Nanobody design against TusD

The target was the bacterial sulfurtransferase complex subunit TusD.

Target sequence: MRLTILVQCPPQAYSDSLNALNFSAAALKRGHSIDKVFFYGDGVYTAGAQTAAAQDDKSVSELWQNFIEENSIDALVCISSATQRGIIDDERFSRTNTNNMTCLPCYRIAGLGELIDAYQQGHRLIQFH

Starting nanobody, numbered sequentially along the chain: DVQLVESGGGLVQPGGSLRLSCAASGRTFRYYTFGWFRQAPGKEREFVVAIAFSGKTLDAVSLEGRFTISRDNAKNTVYLQINSLRPEDTAVYYCASARGGISSRGPRPDGYSYWGQGTLVTVSS

Structure prediction before any mutation:
Amino acid sequence: MRLTILVQCPPQAYSDSLNALNFSAAALKRGHSIDKVFFYGDGVYTAGAQTAAAQDDKSVSELWQNFIEENSIDALVCISSATQRGIIDDERFSRTNTNNMTCLPCYRIAGLGELIDAYQQGHRLIQFH
Amino acid sequence: DVQLVESGGGLVQPGGSLRLSCAASGRTFRYYTFGWFRQAPGKEREFVVAIAFSGKTLDAVSLEGRFTISRDNAKNTVYLQINSLRPEDTAVYYCASARGGISSRGPRPDGYSYWGQGTLVTVSS
Repeated sequence: MRLTILVQCPPQAYSDSLNALNFSAAALKRGHSIDKVFFYGDGVYTAGAQTAAAQDDKSVSELWQNFIEENSIDALVCISSATQRGIIDDERFSRTNTNNMTCLPCYRIAGLGELIDAYQQGHRLIQFH
Repeated sequence: DVQLVESGGGLVQPGGSLRLSCAASGRTFRYYTFGWFRQAPGKEREFVVAIAFSGKTLDAVSLEGRFTISRDNAKNTVYLQINSLRPEDTAVYYCASARGGISSRGPRPDGYSYWGQGTLVTVSS
């Protein structure tokens, strides 16, 4: 089964975001394929560079990064959601606006057209709030 | 900005082998997916093979494993090894890349943001 995973919950909603990650990992173990993981709304913060790394546990953002890198997941960040929240994929631009976060390089910014294409290709869309 | 320069094309005999190189420059080679496409005269651009930033590959089923992709992150270079060359392999070979994973973009030319100029491979008896 070809899946597209939609993540709206922010990394600060630890349980919800971790549920999405665990579902994605379990889907791969069961032999399903993940076409893409699409972060939108507050979910786009998952892709932002985090400053709070030295806690007892890895942040959900770090767990997502590891999952994406290990499995070559096509991880997308909604362009309108990212723009509204100051998340950008160009460090040169971030130097001119101190309120912006750099998008982690394993993510790419994309529009909603990617979801329409996935639906038209018959992918199953699984949403996490 | 990513710039791609292919090399290694040329004239070869049927049954021979050829190794194409794609030198990449830009800010982030490590997190880019690379693909090889080819275009024969009068035909549409055809997917050959792709490699993800993890090293996972996706091959065109019709090419029977004669095409092997690899990447050398230290040299910022992607390679295409073509074995058992046939006259129908004559084409301009293009290196393409895009930031992110492989799954939805692999075989689709419109899934790639950056393209090289192409290198001509001619297989003639």

All structures and binding outcomes described here were predicted by computation, and none was measured.

The first mutant, Tyr31Arg in the nanobody's CDR1, scored below the starting design, which remained the reference. Tyr31 had hydrogen-bonded to target Glu69 and packed against Glu69, Pro105 and Cys106. With arginine, the complex could not be modelled reliably. A positive charge might seem to suit a glutamate, but it probably could not replace the flat ring lying on this patch.

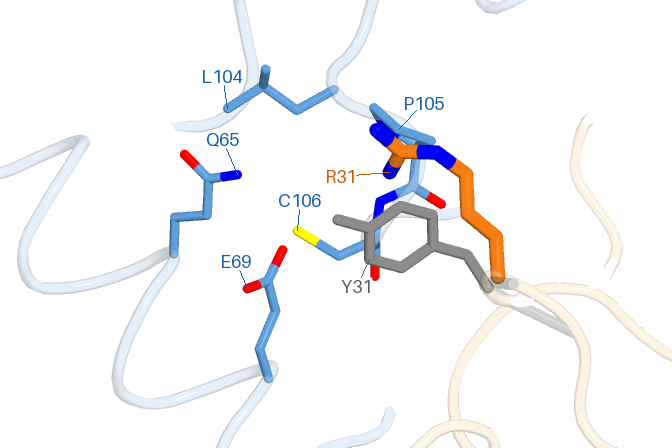
Tyr31Arg overlaid on the reference pose, with the old side chain gray, the new one orange, and target residues including Glu69, Pro105 and Cys106 blue. Each close-up shows one of several predicted models, with close polar atoms joined by dashes; the text counts only contacts that most of the models share.

Arg27Lys, Phe53Leu and Ser104Ala, one swap in each CDR, together ranked lower and were dropped. Arg27 had formed a salt bridge with target Asp90, Phe53 had rested on Glu69 and Ser72, and Ser104 had only grazed Asp35. The mutant's binding position was uncertain, and the decline could not be assigned to any one swap.

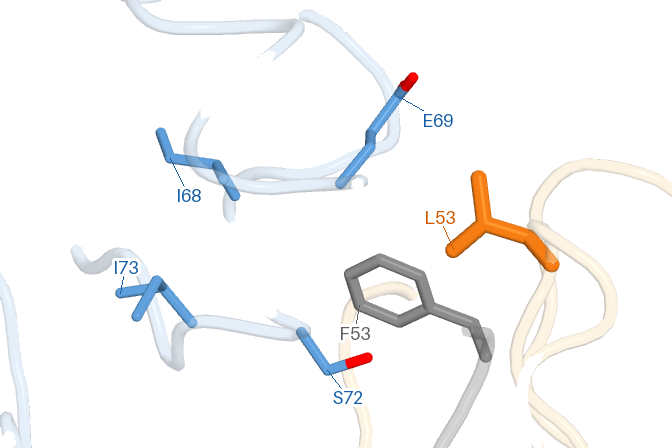
Phe53Leu beside target Ile68, Glu69, Ser72 and Ile73.

With Phe53Arg alone, computed binding went down, and the reference was unchanged. No dependable arrangement of the complex emerged. As at position 31, arginine had replaced a ring next to target Glu69, suggesting that packing mattered more here than an opposite charge.

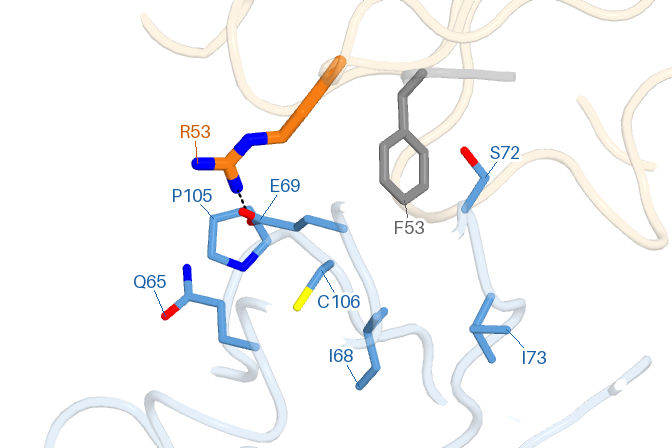
Phe53Arg with target Ile68, Glu69, Ser72 and Pro105.

Arg27Tyr was predicted to be beneficial and became the reference. The swap gave up the salt bridge to target Asp90, but also removed a positive charge near target Arg92. The tyrosine made no lasting contact itself. The gains came in CDR3, where Ile102 formed a backbone-to-backbone hydrogen bond with target Ser72, and Ser103 hydrogen-bonded to and packed on Asp74. The benefit may therefore have come indirectly, from how the nanobody settled onto the surface.

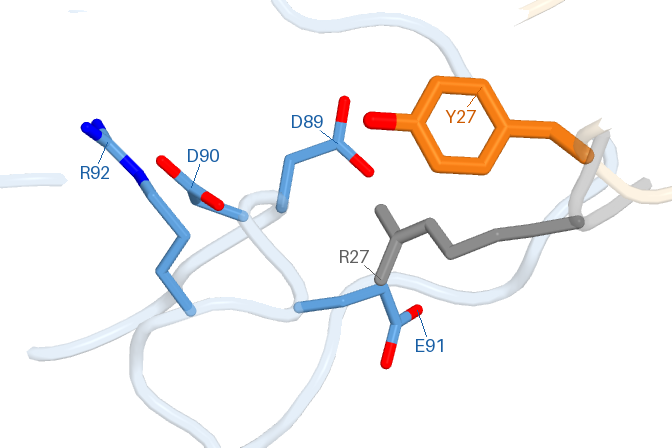
Arg27Tyr near target Asp89, Asp90, Glu91 and Arg92.

The predicted effect of Ser104Thr in CDR3 was negative, so serine stayed. In the new reference, Ser104 hydrogen-bonded to target Asp35 through both backbone and side chain, whereas threonine merely packed against it. The Tyr31 bond to target Glu69, the Phe53 contact with Ile68 and the Ile102 bond to Ser72 also disappeared. The extra methyl group may have been enough to unseat the loop.

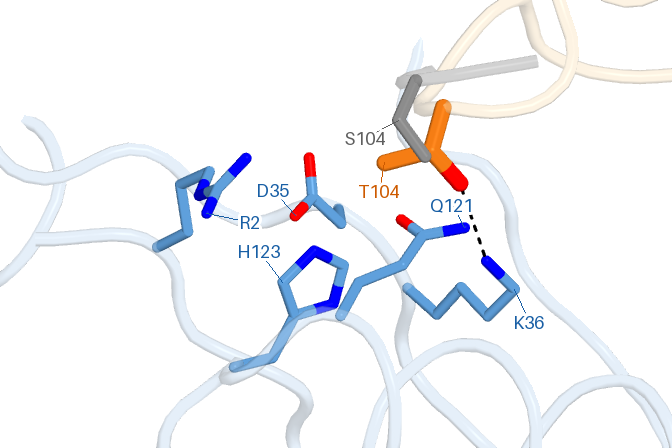
Ser104Thr beside target Asp35, Lys36 and Gln121.

Arg105Ser, at the next CDR3 position, ranked lower and was set aside. Arg105 had made a salt bridge with target Asp74 and packed on Arg108, despite their like charges. Serine, short and neutral, only brushed target Lys36 and Glu114. Losing the salt bridge apparently cost more than relieving the repulsion gained.

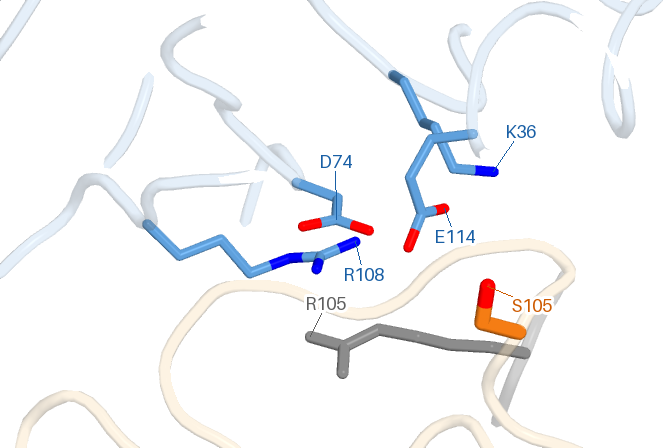
Arg105Ser among target Lys36, Asp74, Arg108 and Glu114.

Computed binding went up with Ser54Asn in CDR2, and this mutant became the reference. Ser54 had hydrogen-bonded to target Ser72 through its backbone and side chain. Asparagine preserved that bonding, packed on Ser72 and added a hydrogen bond to the backbone of Glu70. Its longer amide side chain seemed well suited to reaching exposed backbone at the end of a target helix.

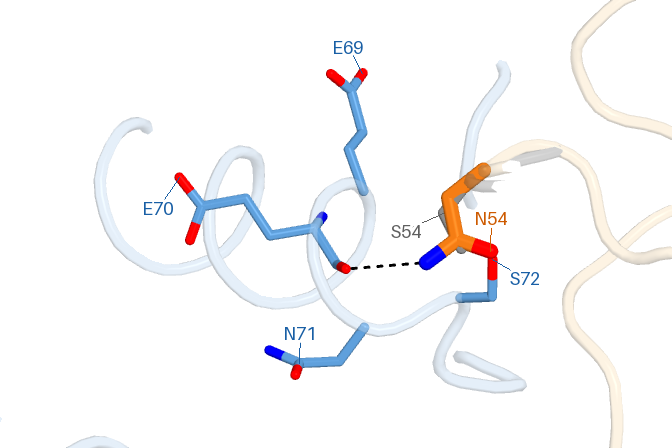
Ser54Asn next to target Glu70, Asn71 and Ser72.

The combination of Tyr31Trp, Phe53Tyr and Gly100Ala scored far below the reference and was discarded. Tyr31 and Phe53 had both packed around target Glu69, while Gly100 in CDR3 had lightly touched Asp74. The mutant could not be placed on the target with confidence. Every swap added bulk, so crowding was plausible, though their separate effects were unknown.

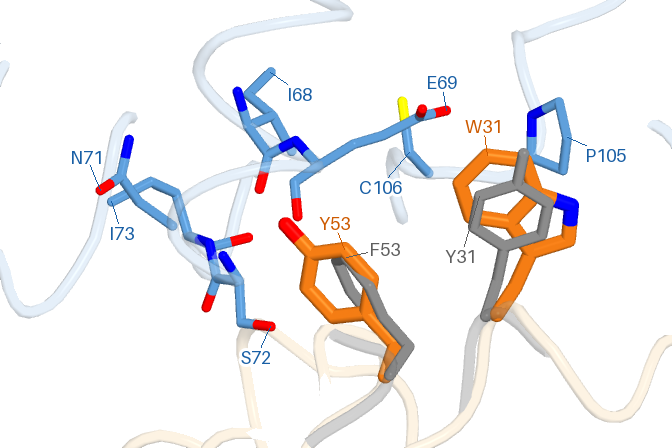
Tyr31Trp and Phe53Tyr overlaid on the reference pose, near target Ile68, Glu69, Ser72 and Pro105.

Arg105Gln was predicted to be deleterious, and arginine was retained. Glutamine lost the salt bridge to target Asp74 and made only glancing contact with Lys36, Glu114, Asp117 and Gln121. A polar side chain longer than serine still did not appear to substitute for arginine.

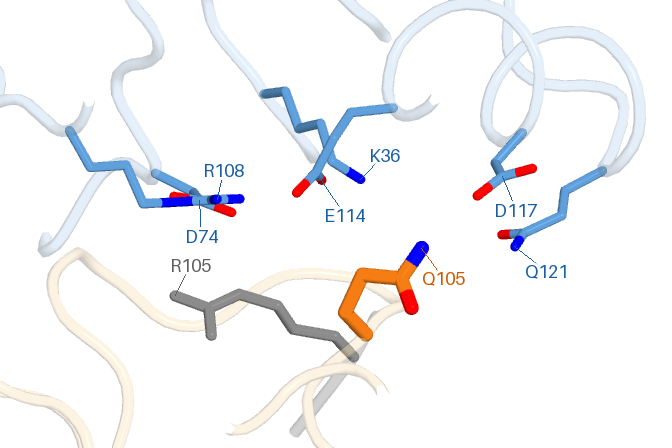
Arg105Gln with target Asp74, Arg108, Glu114 and Asp117.

Ser104Lys sent computed binding sharply down and was not kept. Ser104 had been hydrogen-bonding to target Asp35 and Gln121, and with lysine no reliable complex was obtained. Although lysine could in principle pair with Asp35, this result and the threonine one suggested little room for a larger residue.

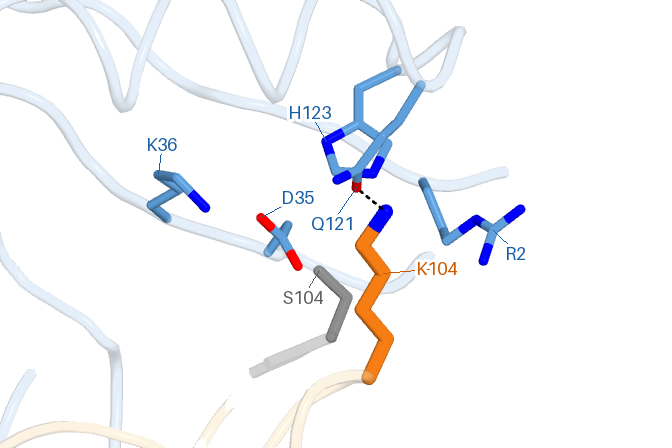
Ser104Lys near target Arg2, Asp35, Lys36 and Gln121.

Phe53Ser, Asn54Leu and Ile102Gln together ranked far lower, leaving the reference in place. All of these positions had touched target Ser72: Phe53 by packing, Asn54 by packing and hydrogen bonding, and Ile102 through its backbone. The mutant's placement was unresolved. Removing both the ring and the polar group at position 54 probably undermined this site, but no swap could be singled out.

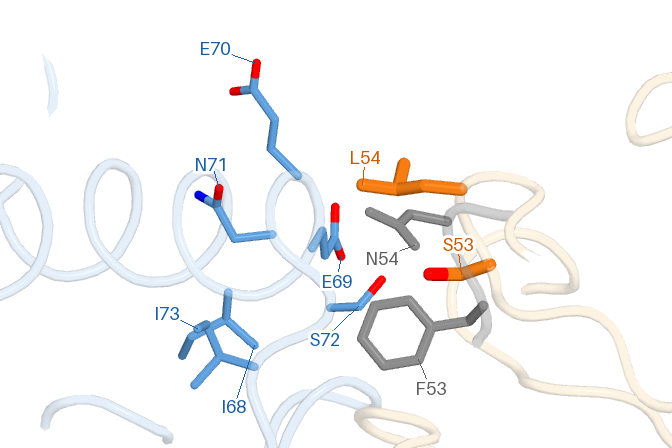
Phe53Ser and Asn54Leu around target Glu69, Glu70 and Ser72.

Arg105Lys had a strongly negative predicted effect and was also dropped. Lysine kept the positive charge but lost the salt bridge to target Asp74, and sat near the like charges of Lys36 and Arg108. The nanobody shifted, and the Ile102 backbone bond to target Ser72 was lost. Together with the serine and glutamine mutants, this suggested that the site needed the reach and broad hydrogen-bonding tip of arginine.

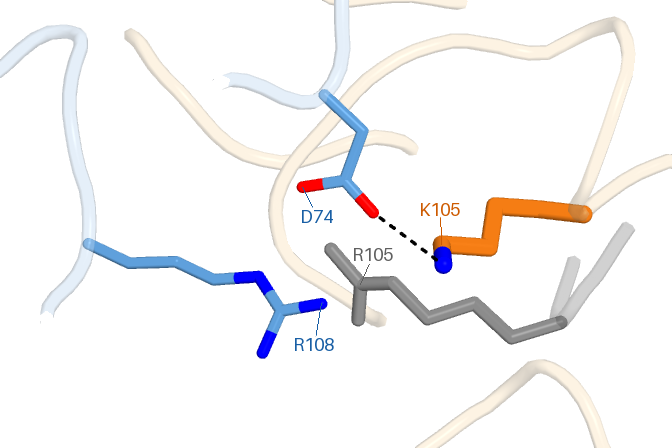
Arg105Lys with target Asp74 and Arg108.

A mutant carrying Tyr27Arg, Ser104Ala and Gly106His scored above the reference and replaced it. The restored Arg27 now hydrogen-bonded to the backbone of target Asp90 and Glu91 and packed on Glu91, rather than making its original salt bridge. Ala104 kept the backbone bond to target Asp35 but gave up serine's side-chain bonds. His106 in CDR3, like the glycine before it, had no consistent target contact, and Phe53 no longer packed on Ile68. The gain could be credited only to the swaps as a group.

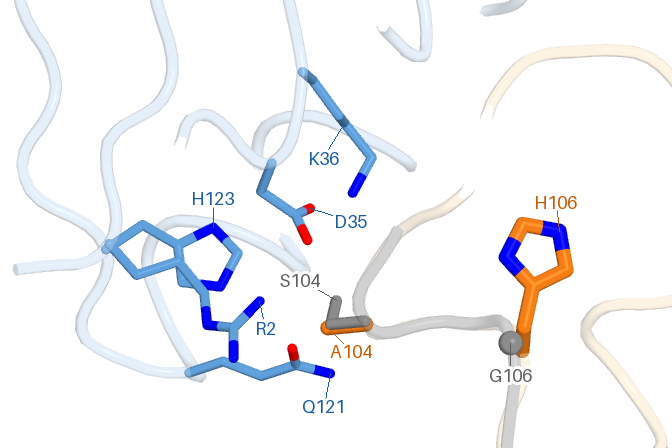
Ser104Ala and Gly106His near target Asp35, Lys36 and Gln121.

For Ile102Pro, computed binding went down steeply, so isoleucine stayed. The backbone hydrogen bond to target Ser72 gave way to packing alone, and neighboring Ser103 lost its hold on Asp74. Proline has no backbone NH and restricts the shape of a loop, either of which could explain the loss.

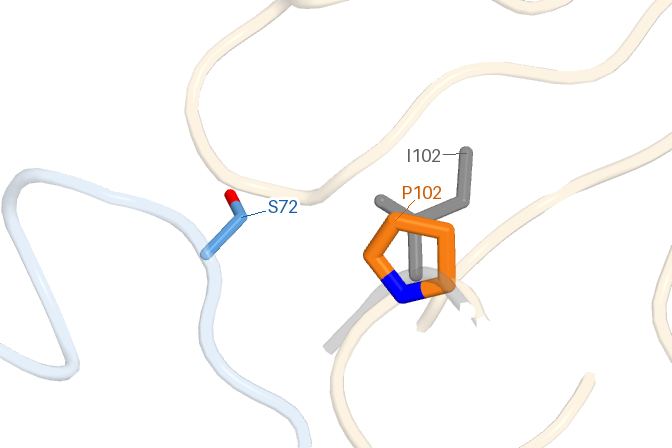
Ile102Pro beside target Ser72.

Arg27Lys on its own was predicted to be roughly neutral and was not carried forward. Lysine did not maintain arginine's contacts with target Asp90 and Glu91, while Ala104 gained packing on target Arg2. The Arg27 contacts thus seemed largely dispensable, in keeping with the earlier tyrosine result.

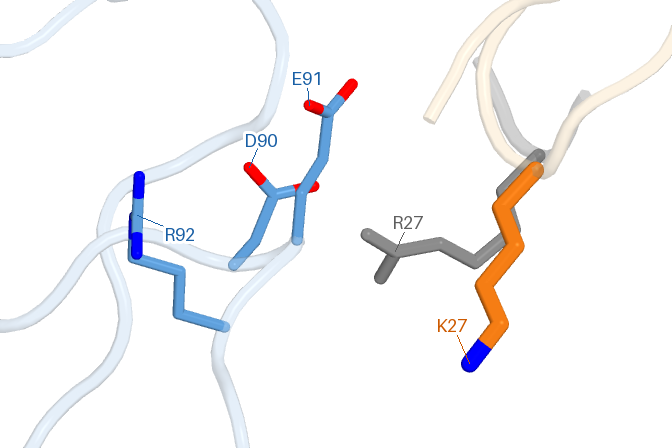
Arg27Lys near target Asp90, Glu91 and Arg92.

Arg99Tyr in CDR3 scored far below the reference and was rejected. Arg99 had formed salt bridges with target Asp89, Asp90 and Glu91, packed on Glu91 and Arg108, and hydrogen-bonded to the backbone of Pro105 and Tyr107. The tyrosine mutant yielded no trustworthy model of the complex. A neutral ring presumably could not satisfy both the acidic cluster and the nearby backbone.

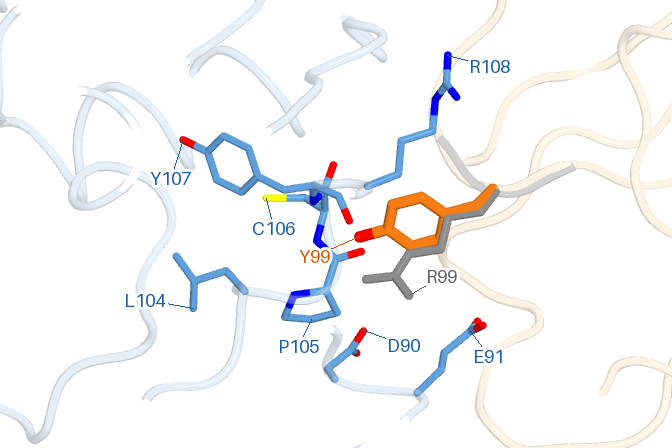
Arg99Tyr overlaid on the reference pose, with target Asp90, Glu91, Pro105, Tyr107 and Arg108.

The best design was the reference obtained with Tyr27Arg, Ser104Ala and Gly106His. It ranked far higher than the start and had a confidently predicted interface. Because position 27 had returned to arginine, its net changes were Ser54Asn, Ser104Ala and Gly106His.

Final nanobody: DVQLVESGGGLVQPGGSLRLSCAASGRTFRYYTFGWFRQAPGKEREFVVAIAFNGKTLDAVSLEGRFTISRDNAKNTVYLQINSLRPEDTAVYYCASARGGISARHPRPDGYSYWGQGTLVTVSS

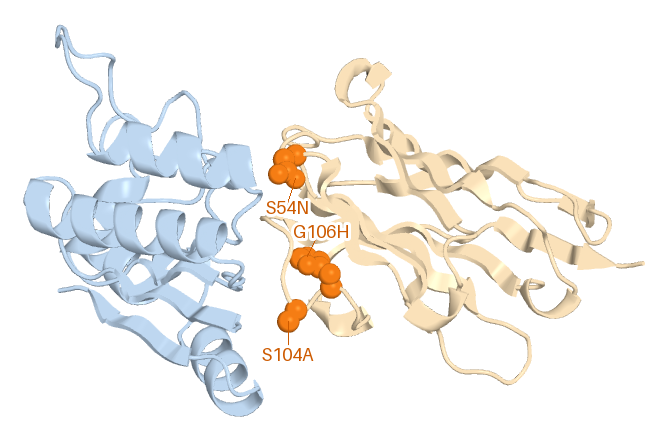
The final complex, with TusD in pale blue, the nanobody in pale orange, and side chains that differ from the start as orange spheres.

Overall, the predictions favored a binder that met TusD's acidic residues and exposed backbone with closely fitting side chains. In CDR3, they favored Arg99 against the target's Asp89 to Glu91 cluster and Arg105 against Asp74, where even lysine was a poor substitute. Around target Glu69, they favored keeping the Tyr31 and Phe53 rings, and around Glu70 and Ser72, the amide of Asn54 and the backbone bond from position 102. In the final model, nanobody Arg30 also paired with target Glu69, and Tyr32 hydrogen-bonded to Glu91, though neither was varied.

Position 104, facing target Asp35, appeared to need a small residue such as serine or alanine, while position 27 was tolerant. The predictions argued against proline at 102, threonine or lysine at 104, and trading the rings at 31 or 53 for arginine simply because an acidic residue lay nearby.